Q: What surface does this 90-residue minibinder cover on its target, Streptococcus dihydroneopterin aldolase?

The target sequence is: MDKIVLEGCRFYGYHGAFKEEQTLGQIFLVDLELSVDLQAASLSDQLTDTVHYGMVFDSVRQLVEGEKFILIERLAGAICEQLFNEFPPIEAIKVAIKKENPPIAGHYKAVGIELERQR

The starting binder is: GLSKEENKEFLKVFYIYADRLKKVGLNPSFTEEQAEDYANLMKGILDLLDEEFREQAKEKAREMAEELAKMAKDELGEFVVEFFKELAAQ

Modelled complex:
């Protein structure tokens, strides 16, 4: 299946189970793979034949910056739900959400989750 | 304001971030952006802490600046030393 990719999206949000995360916030990294048939757009050069990734970016931003979830799994689920509702041509979504700065002692680049959803 | 327990918990997180920021300054595989992210969160904690806890956090930042300045061998380490100095001066 053809895919639209948004990689390395950075948003400031307040999601997390720790009080410090809910108070201080932090950067959330979001990667998306959207399964969309791109044949029509690849032939027509018409924006209306694809999914506008700028609009996808703005939709994700609204959730990450505007909501407060305890679990990033729930945030990922909410992202999938909203994108399926707003963009009918999307058939499947793979979403990864990572925190680089959780208030957890240790040495790591990031912690996070990756989930997949079908329409 | 924060309760006494809340101040203690945020101070604990400040110490966690201070340790992480020092390690970032000693490891060239990290970036200035990653260092800045930790420094900004630590500034946010300083803004929330009551005066007595804020002074403890600033003393920790001062200690880290001094310790890292002796160990830093590259641009990132020097960059992080400046962040610790800024935190200590708030």
């Amino acid at each position: 299946m053809d895919k639209i990719v948004l990689e390395g999206c950075r948003f400031y949000g307040y999601h997390g189970a720790f009080k410090e995360e809910q108070t201080l916030g932090q950067i959330f990294l979001v990667d998306l793979e959207l399964s969309v048939d791109l044949q029509a757009a690849s032939l027509s050069d018409q924006l209306t034949d694809t999914v506008h990734y700028g609009m996808v970016f703005d939709s994700v931003r609204q959730l990450v910056e505007g909501e407060k979830f305890i679990l990033i799994e729930r945030l990922a689920g909410a992202i999938c739900e909203q994108l399926f509702n707003e963009f009918p041509p999307i058939e499947a979504i793979k979403v990864a959400i990572k925190k680089e700065n959780p208030p957890i002692a240790g040495h790591y680049k990031a912690v996070g989750i990756e989930l997949e959803r079908q329409r | 304001g924060l309760s006494k327990e809340e101040n203690k918990e945020f101070l604990k997180v400040f110490y966690i971030y201070a340790d992480r920021l020092k390690k970032v300054g000693l490891n060239p595989s990290f970036t200035e952006e990653q260092a800045e992210d930790y420094a900004n969160l630590m500034k946010g904690i300083l803004d929330l802490l009551d005066e007595e806890f804020r002074e403890q956090a600033k003393e920790k930042a001062r200690e880290m600046a001094e310790e890292l300045a002796k160990m830093a061998k590259d641009e990132l380490g020097e960059f992080v030393v400046e962040f610790f100095k800024e935190l200590a001066a708030q």

A: Two binder helices cover a helical patch of the target at Glu20, Thr23 and Leu24, a strand bearing Arg10, and a loop running onward from Glu100. All structures and binding outcomes here are computed predictions, not measurements.

Q: The first round tries Y17E. Binder Tyr17 hydrogen-bonds to the backbone of target Asn101 and rests on Pro103. What happens?

A: Predicted affinity is far lower, and the starting design remains the baseline, the best so far. No reliable pose emerges, but glutamate probably cannot replace a ring that both covers proline and donates a hydrogen bond.

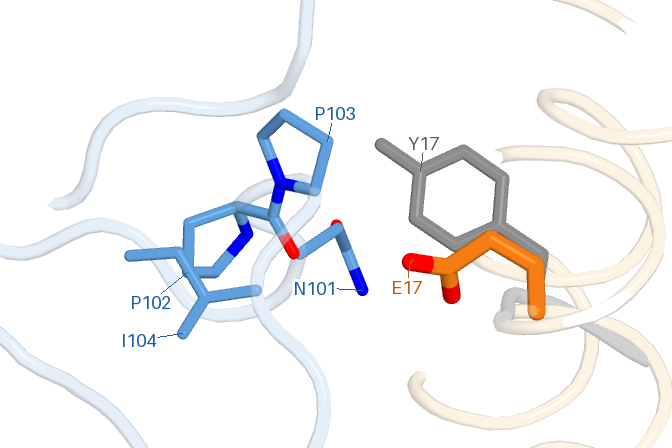
Y17E is laid onto the earlier design's pose, with the old side chain gray, the new one orange, and target residues Asn101 to Ile104 blue. Throughout, dashed lines are the polar contacts of just the one model drawn; only those that persist from model to model count as bonds in the text.

Q: Binder Val13 sits against target Glu20 and Pro103. What about V13M?

A: It is expected to hurt badly. The binding arrangement becomes uncertain, perhaps because methionine is too long for the space valine fills.

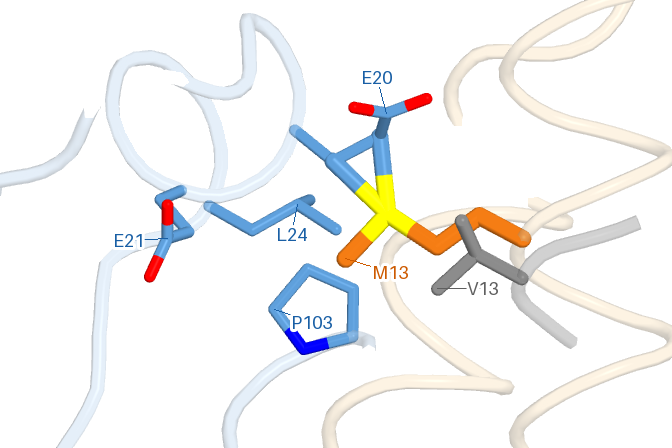
V13M is shown with target Glu20, Glu21, Leu24 and Pro103.

Q: And I16F, where the binder's isoleucine touches target Ala105?

A: It is predicted to weaken binding greatly. With no dependable pose, crowding of the target loop by the rigid ring is only a guess.

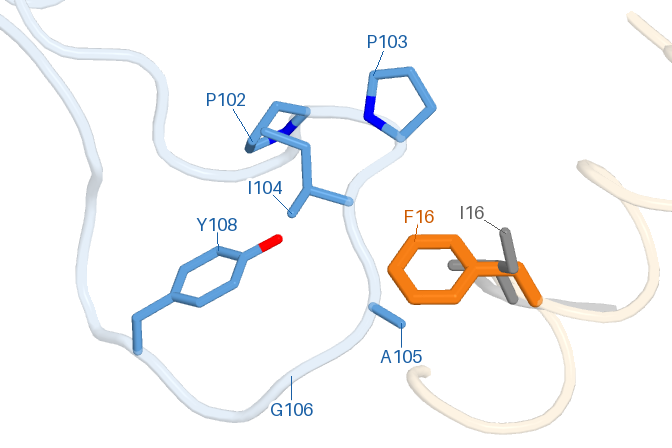
I16F appears beside target Pro102 to Gly106 and Tyr108.

Q: Back at binder Val13, against target Glu20 and Pro103, how does V13S fare?

A: It underperforms in silico by a wide margin and cannot be placed with confidence. Small, polar serine probably gives up valine's nonpolar packing, so this site seems sensitive to both shrinking and lengthening.

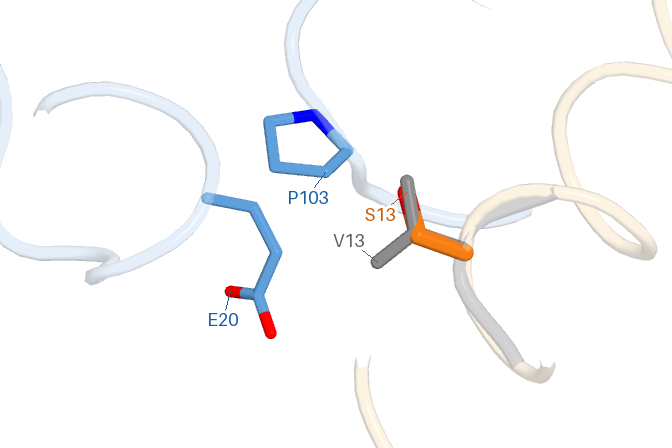
V13S is overlaid on the earlier design's pose near target Glu20 and Pro103.

Q: In the binder's second helix, Asp37 forms a salt bridge with target Arg10 but lies near the like charge of Glu100. What does D37R do?

A: It is predicted to impair binding, so Asp37 stays. The pose is uncertain, but facing target Arg10 with another positive charge plausibly costs more than any attraction to Glu100 returns.

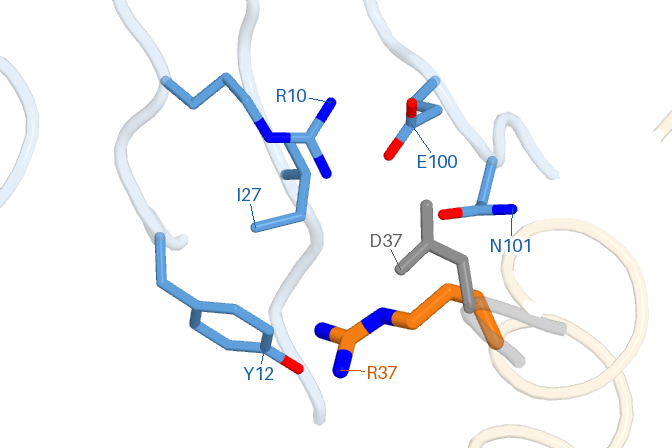
D37R is drawn with target residues including Arg10, Glu100 and Asn101.

Q: Glu9, in the binder's first helix, lies close to target Glu20. How about E9S?

A: This is predicted to improve binding and becomes the baseline. Ser9 hydrogen-bonds to target Glu20, probably turning a repulsion into an attraction. Elsewhere, binder Ile16 gains contact with target Pro103, while binder Lys23 and Ser29 gain hydrogen bonds to target His107 and Lys109, respectively.

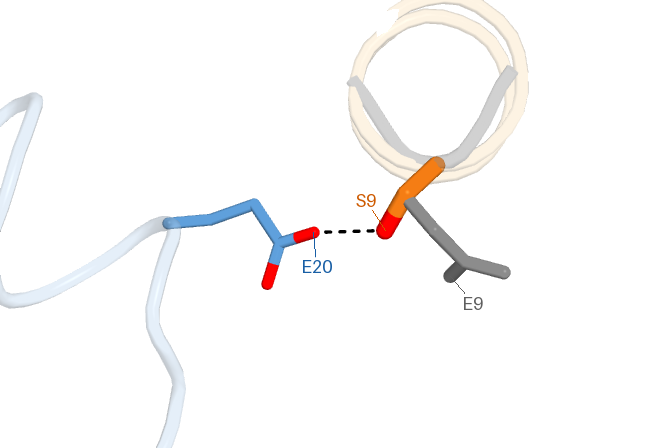
E9S is shown beside target Glu20.

Q: Binder Lys23 now both leans on target His107 and hydrogen-bonds to it. What follows from K23Q?

A: Predicted affinity is higher, and the replacement is carried forward. Binder Gln23 still lies against target His107 but hydrogen-bonds to the backbone of Gly106. A shorter, neutral amide may suit this exposed backbone better.

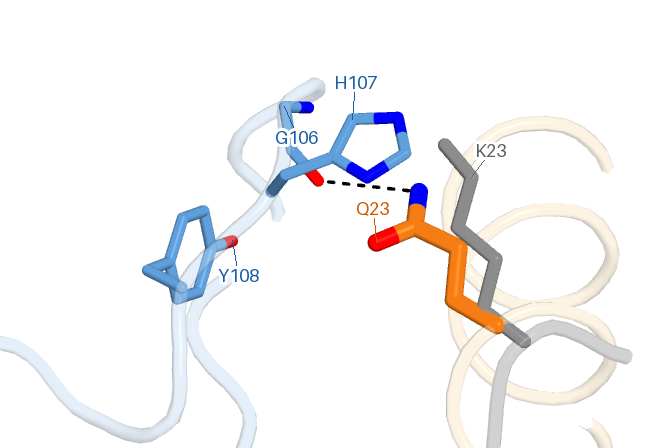
K23Q appears with target Gly106, His107 and Tyr108.

Q: On this baseline, what does V13K do to the binder valine touching target Glu20 and Pro103?

A: It is expected to hurt. Lys13 keeps both neighbors, reaches target Phe18 and hydrogen-bonds to the Pro103 backbone, but binder Tyr17 and Leu41 lose their contacts with target Asn101. Accommodating lysine may shift the interface, again suggesting that compact, nonpolar valine fits best.

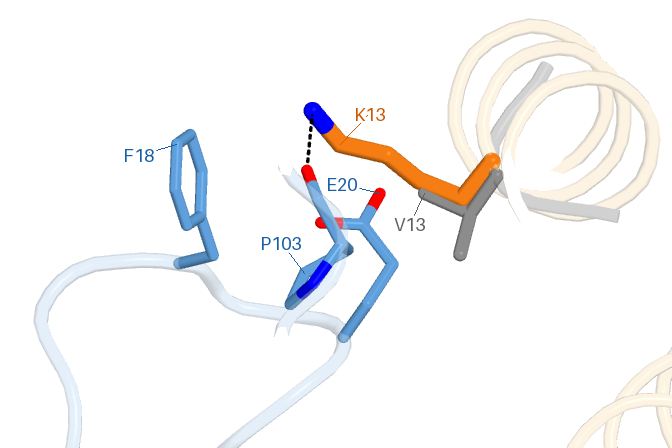
V13K is drawn among target Phe18, Glu20 and Pro103.

Q: Ile45, in the binder's second helix, rests on target Leu24. How does I45M compare?

A: It underperforms in silico. Met45 still meets target Leu24, and binder Leu48 joins it, so the contacts do not explain the drop.

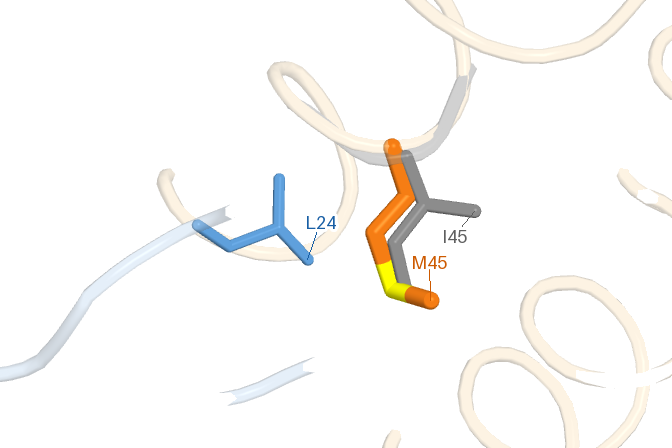
I45M is shown next to target Leu24.

Q: Arg20, in the binder's first helix, hydrogen-bonds to the backbone of target Gly106 and Tyr108 and lies against Tyr108. What about R20L?

A: It is predicted to weaken binding. Leu20 only grazes the target loop, although binder Leu41 gains contact with target Gln26. Leucine probably lacks the reach, and its side chain cannot form hydrogen bonds.

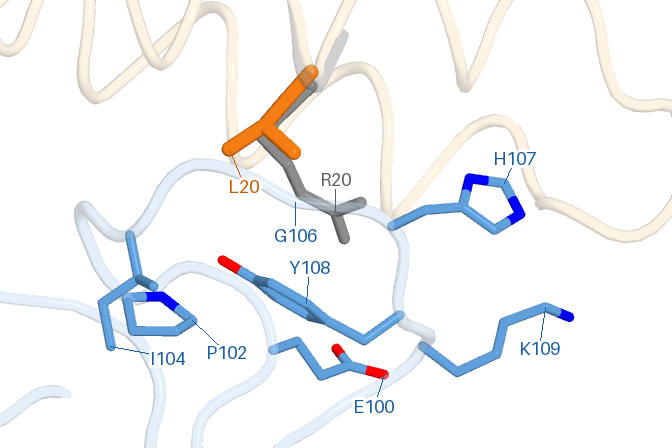
R20L appears with target residues including Pro102, Ile104, Gly106 and Tyr108.

Q: And R20Y, replacing that same link to target Gly106 and Tyr108?

A: Predicted affinity is much lower. Tyrosine hydrogen-bonds to the backbone of target Ile104 and Gly106 and rests on Gly106, but no longer engages Tyr108. Binder Ile16 also loses target Pro103, and binder Gln23 loses its bond to target Gly106. The bulky ring may make its own contacts at its neighbors' expense.

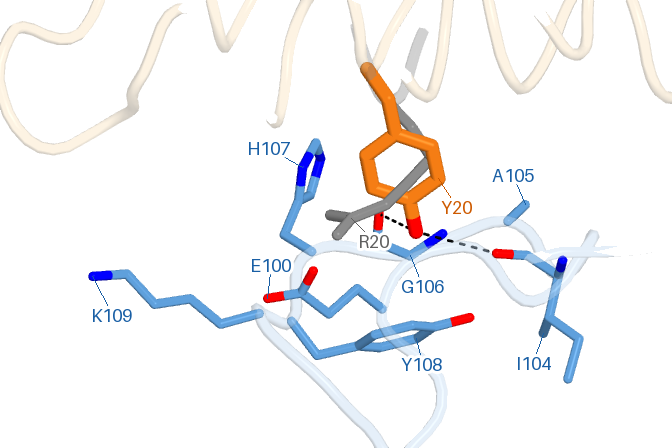
R20Y is shown with target Glu100 and Ile104 to Lys109.

Q: How does R20M fare in place of that arginine?

A: It is predicted to impair binding, so binder Arg20 stays. Methionine lies against target Gly106 and Tyr108 without hydrogen-bonding, and binder Gln23 and Gln34 lose their bonds to target Gly106 and Glu100, respectively. All three replacements lack arginine's charge and its bond to the Tyr108 backbone, which suggests that packing alone is insufficient.

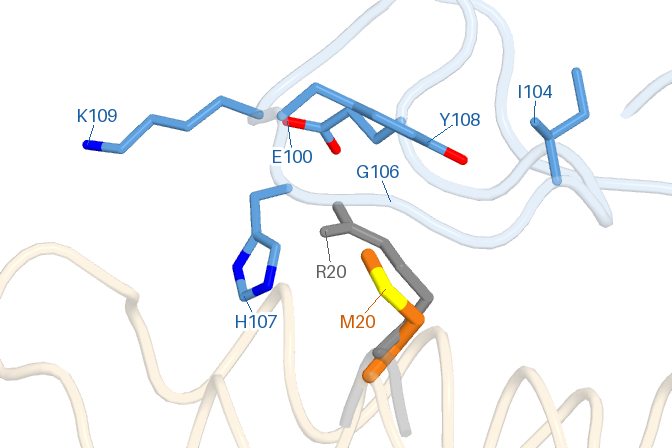
R20M is drawn with target residues including Glu100, Gly106 and Tyr108.

Q: Phe10, in the binder's first helix, covers target Glu20, Thr23 and Leu24. What happens with F10N?

A: It is expected to hurt severely. Asn10 scarcely reaches target Glu20 and Leu24. Binder Leu41 picks up target Tyr12, while binder Gln23 loses its bond to target Gly106. The helical patch probably needs a broad nonpolar face that asparagine cannot supply.

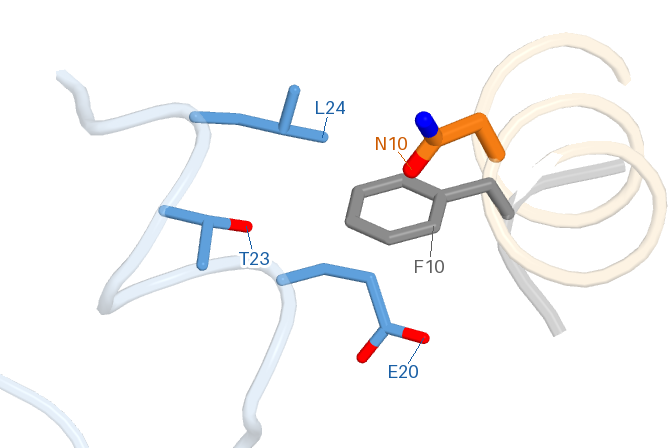
F10N appears beside target Glu20, Thr23 and Leu24.

Q: Phe30, in the loop between the two binder helices, lies against target Lys109. What about F30Y?

A: It outperforms the baseline in silico and takes its place. Tyr30 keeps that contact and adds a hydrogen bond to the backbone of target Tyr108. The hydroxyl likely supplies an extra anchor without sacrificing the ring's packing.

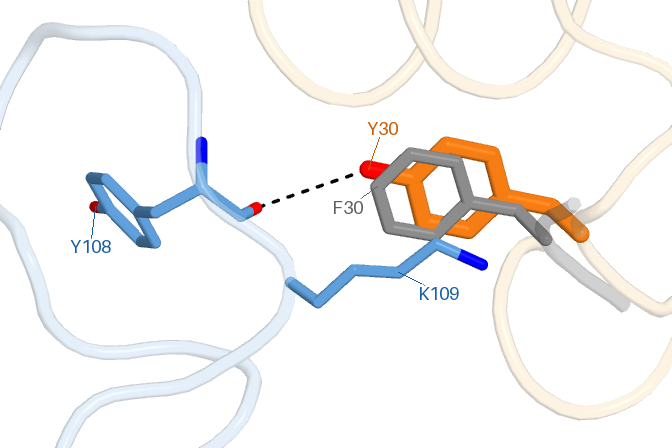
F30Y is shown with target Tyr108 and Lys109.

Q: Asn27, in the same binder loop, has no consistent contact with the target. What does N27D do?

A: It is predicted to strengthen binding and joins the baseline. Asp27 only brushes target Lys109, and binder Ser29 loses a backbone hydrogen bond to that lysine, so direct contacts do not account for the gain. Longer-range attraction between opposite charges is one possibility.

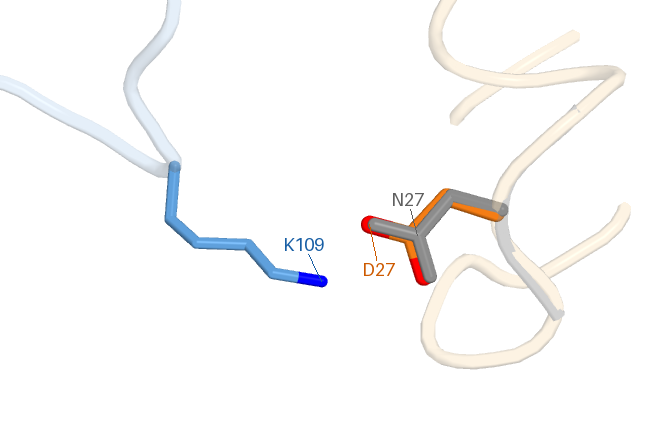
N27D is drawn with target Lys109.

Q: Tyr38, in the binder's second helix, hydrogen-bonds to the backbone of target Glu100 and touches Asn101. How does a round with Y38L go?

A: Predicted affinity is about unchanged, and the baseline keeps Tyr38. Leu38 retains the contact with target Asn101, and binder Arg20 now bonds to the target Glu100 backbone, perhaps compensating for the missing hydroxyl. Meanwhile, binder Ile16 loses target Ile104, and binder Gln23 loses its bond to target Gly106.

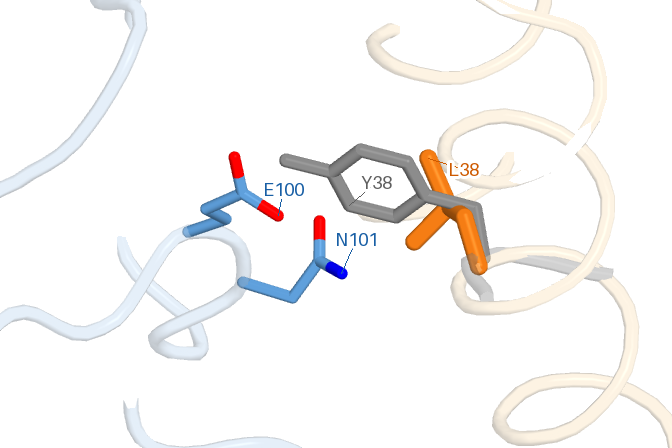
Y38L appears next to target Glu100 and Asn101.

Q: Which design is best overall?

A: The one carrying E9S+K23Q+N27D+F30Y, which far outperforms the start in silico and has a confidently predicted interface.

Its sequence is: GLSKEENKSFLKVFYIYADRLKQVGLDPSYTEEQAEDYANLMKGILDLLDEEFREQAKEKAREMAEELAKMAKDELGEFVVEFFKELAAQ

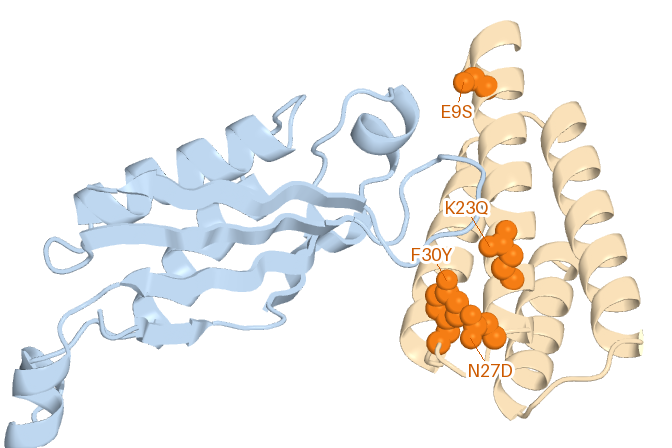
The whole final complex shows the target in pale blue and the binder in pale orange, with side chains that differ from the start as orange spheres.

Q: What does this target want from a binder?

A: The predictions favor closely fitted packing along the binder's first helix: aromatic Phe10 on the target's helical patch, compact Val13 and aromatic Tyr17 on target Pro103, and branched Ile16 along target Pro103 to Ala105. On the second helix, Ile45 is preferred to methionine against target Leu24, while position 38 accepts tyrosine or leucine.

Around that packing, they favor hydrogen bonds to the target loop's backbone from binder Tyr17, Arg20, Gln23 and Tyr30. They also favor compatible charges, with the binder placing neutral Ser9 by target Glu20, acidic Asp37 by target Arg10, and acidic Asp27 near target Lys109.

They disfavor like charges facing target Glu20 or Arg10, polar stand-ins for the rings at binder positions 10 and 17, a longer or polar side chain at 13, a bulky ring at 16, and giving up binder Arg20. Extra contacts alone are a poor guide, since a replacement can add its own while its neighbors lose theirs.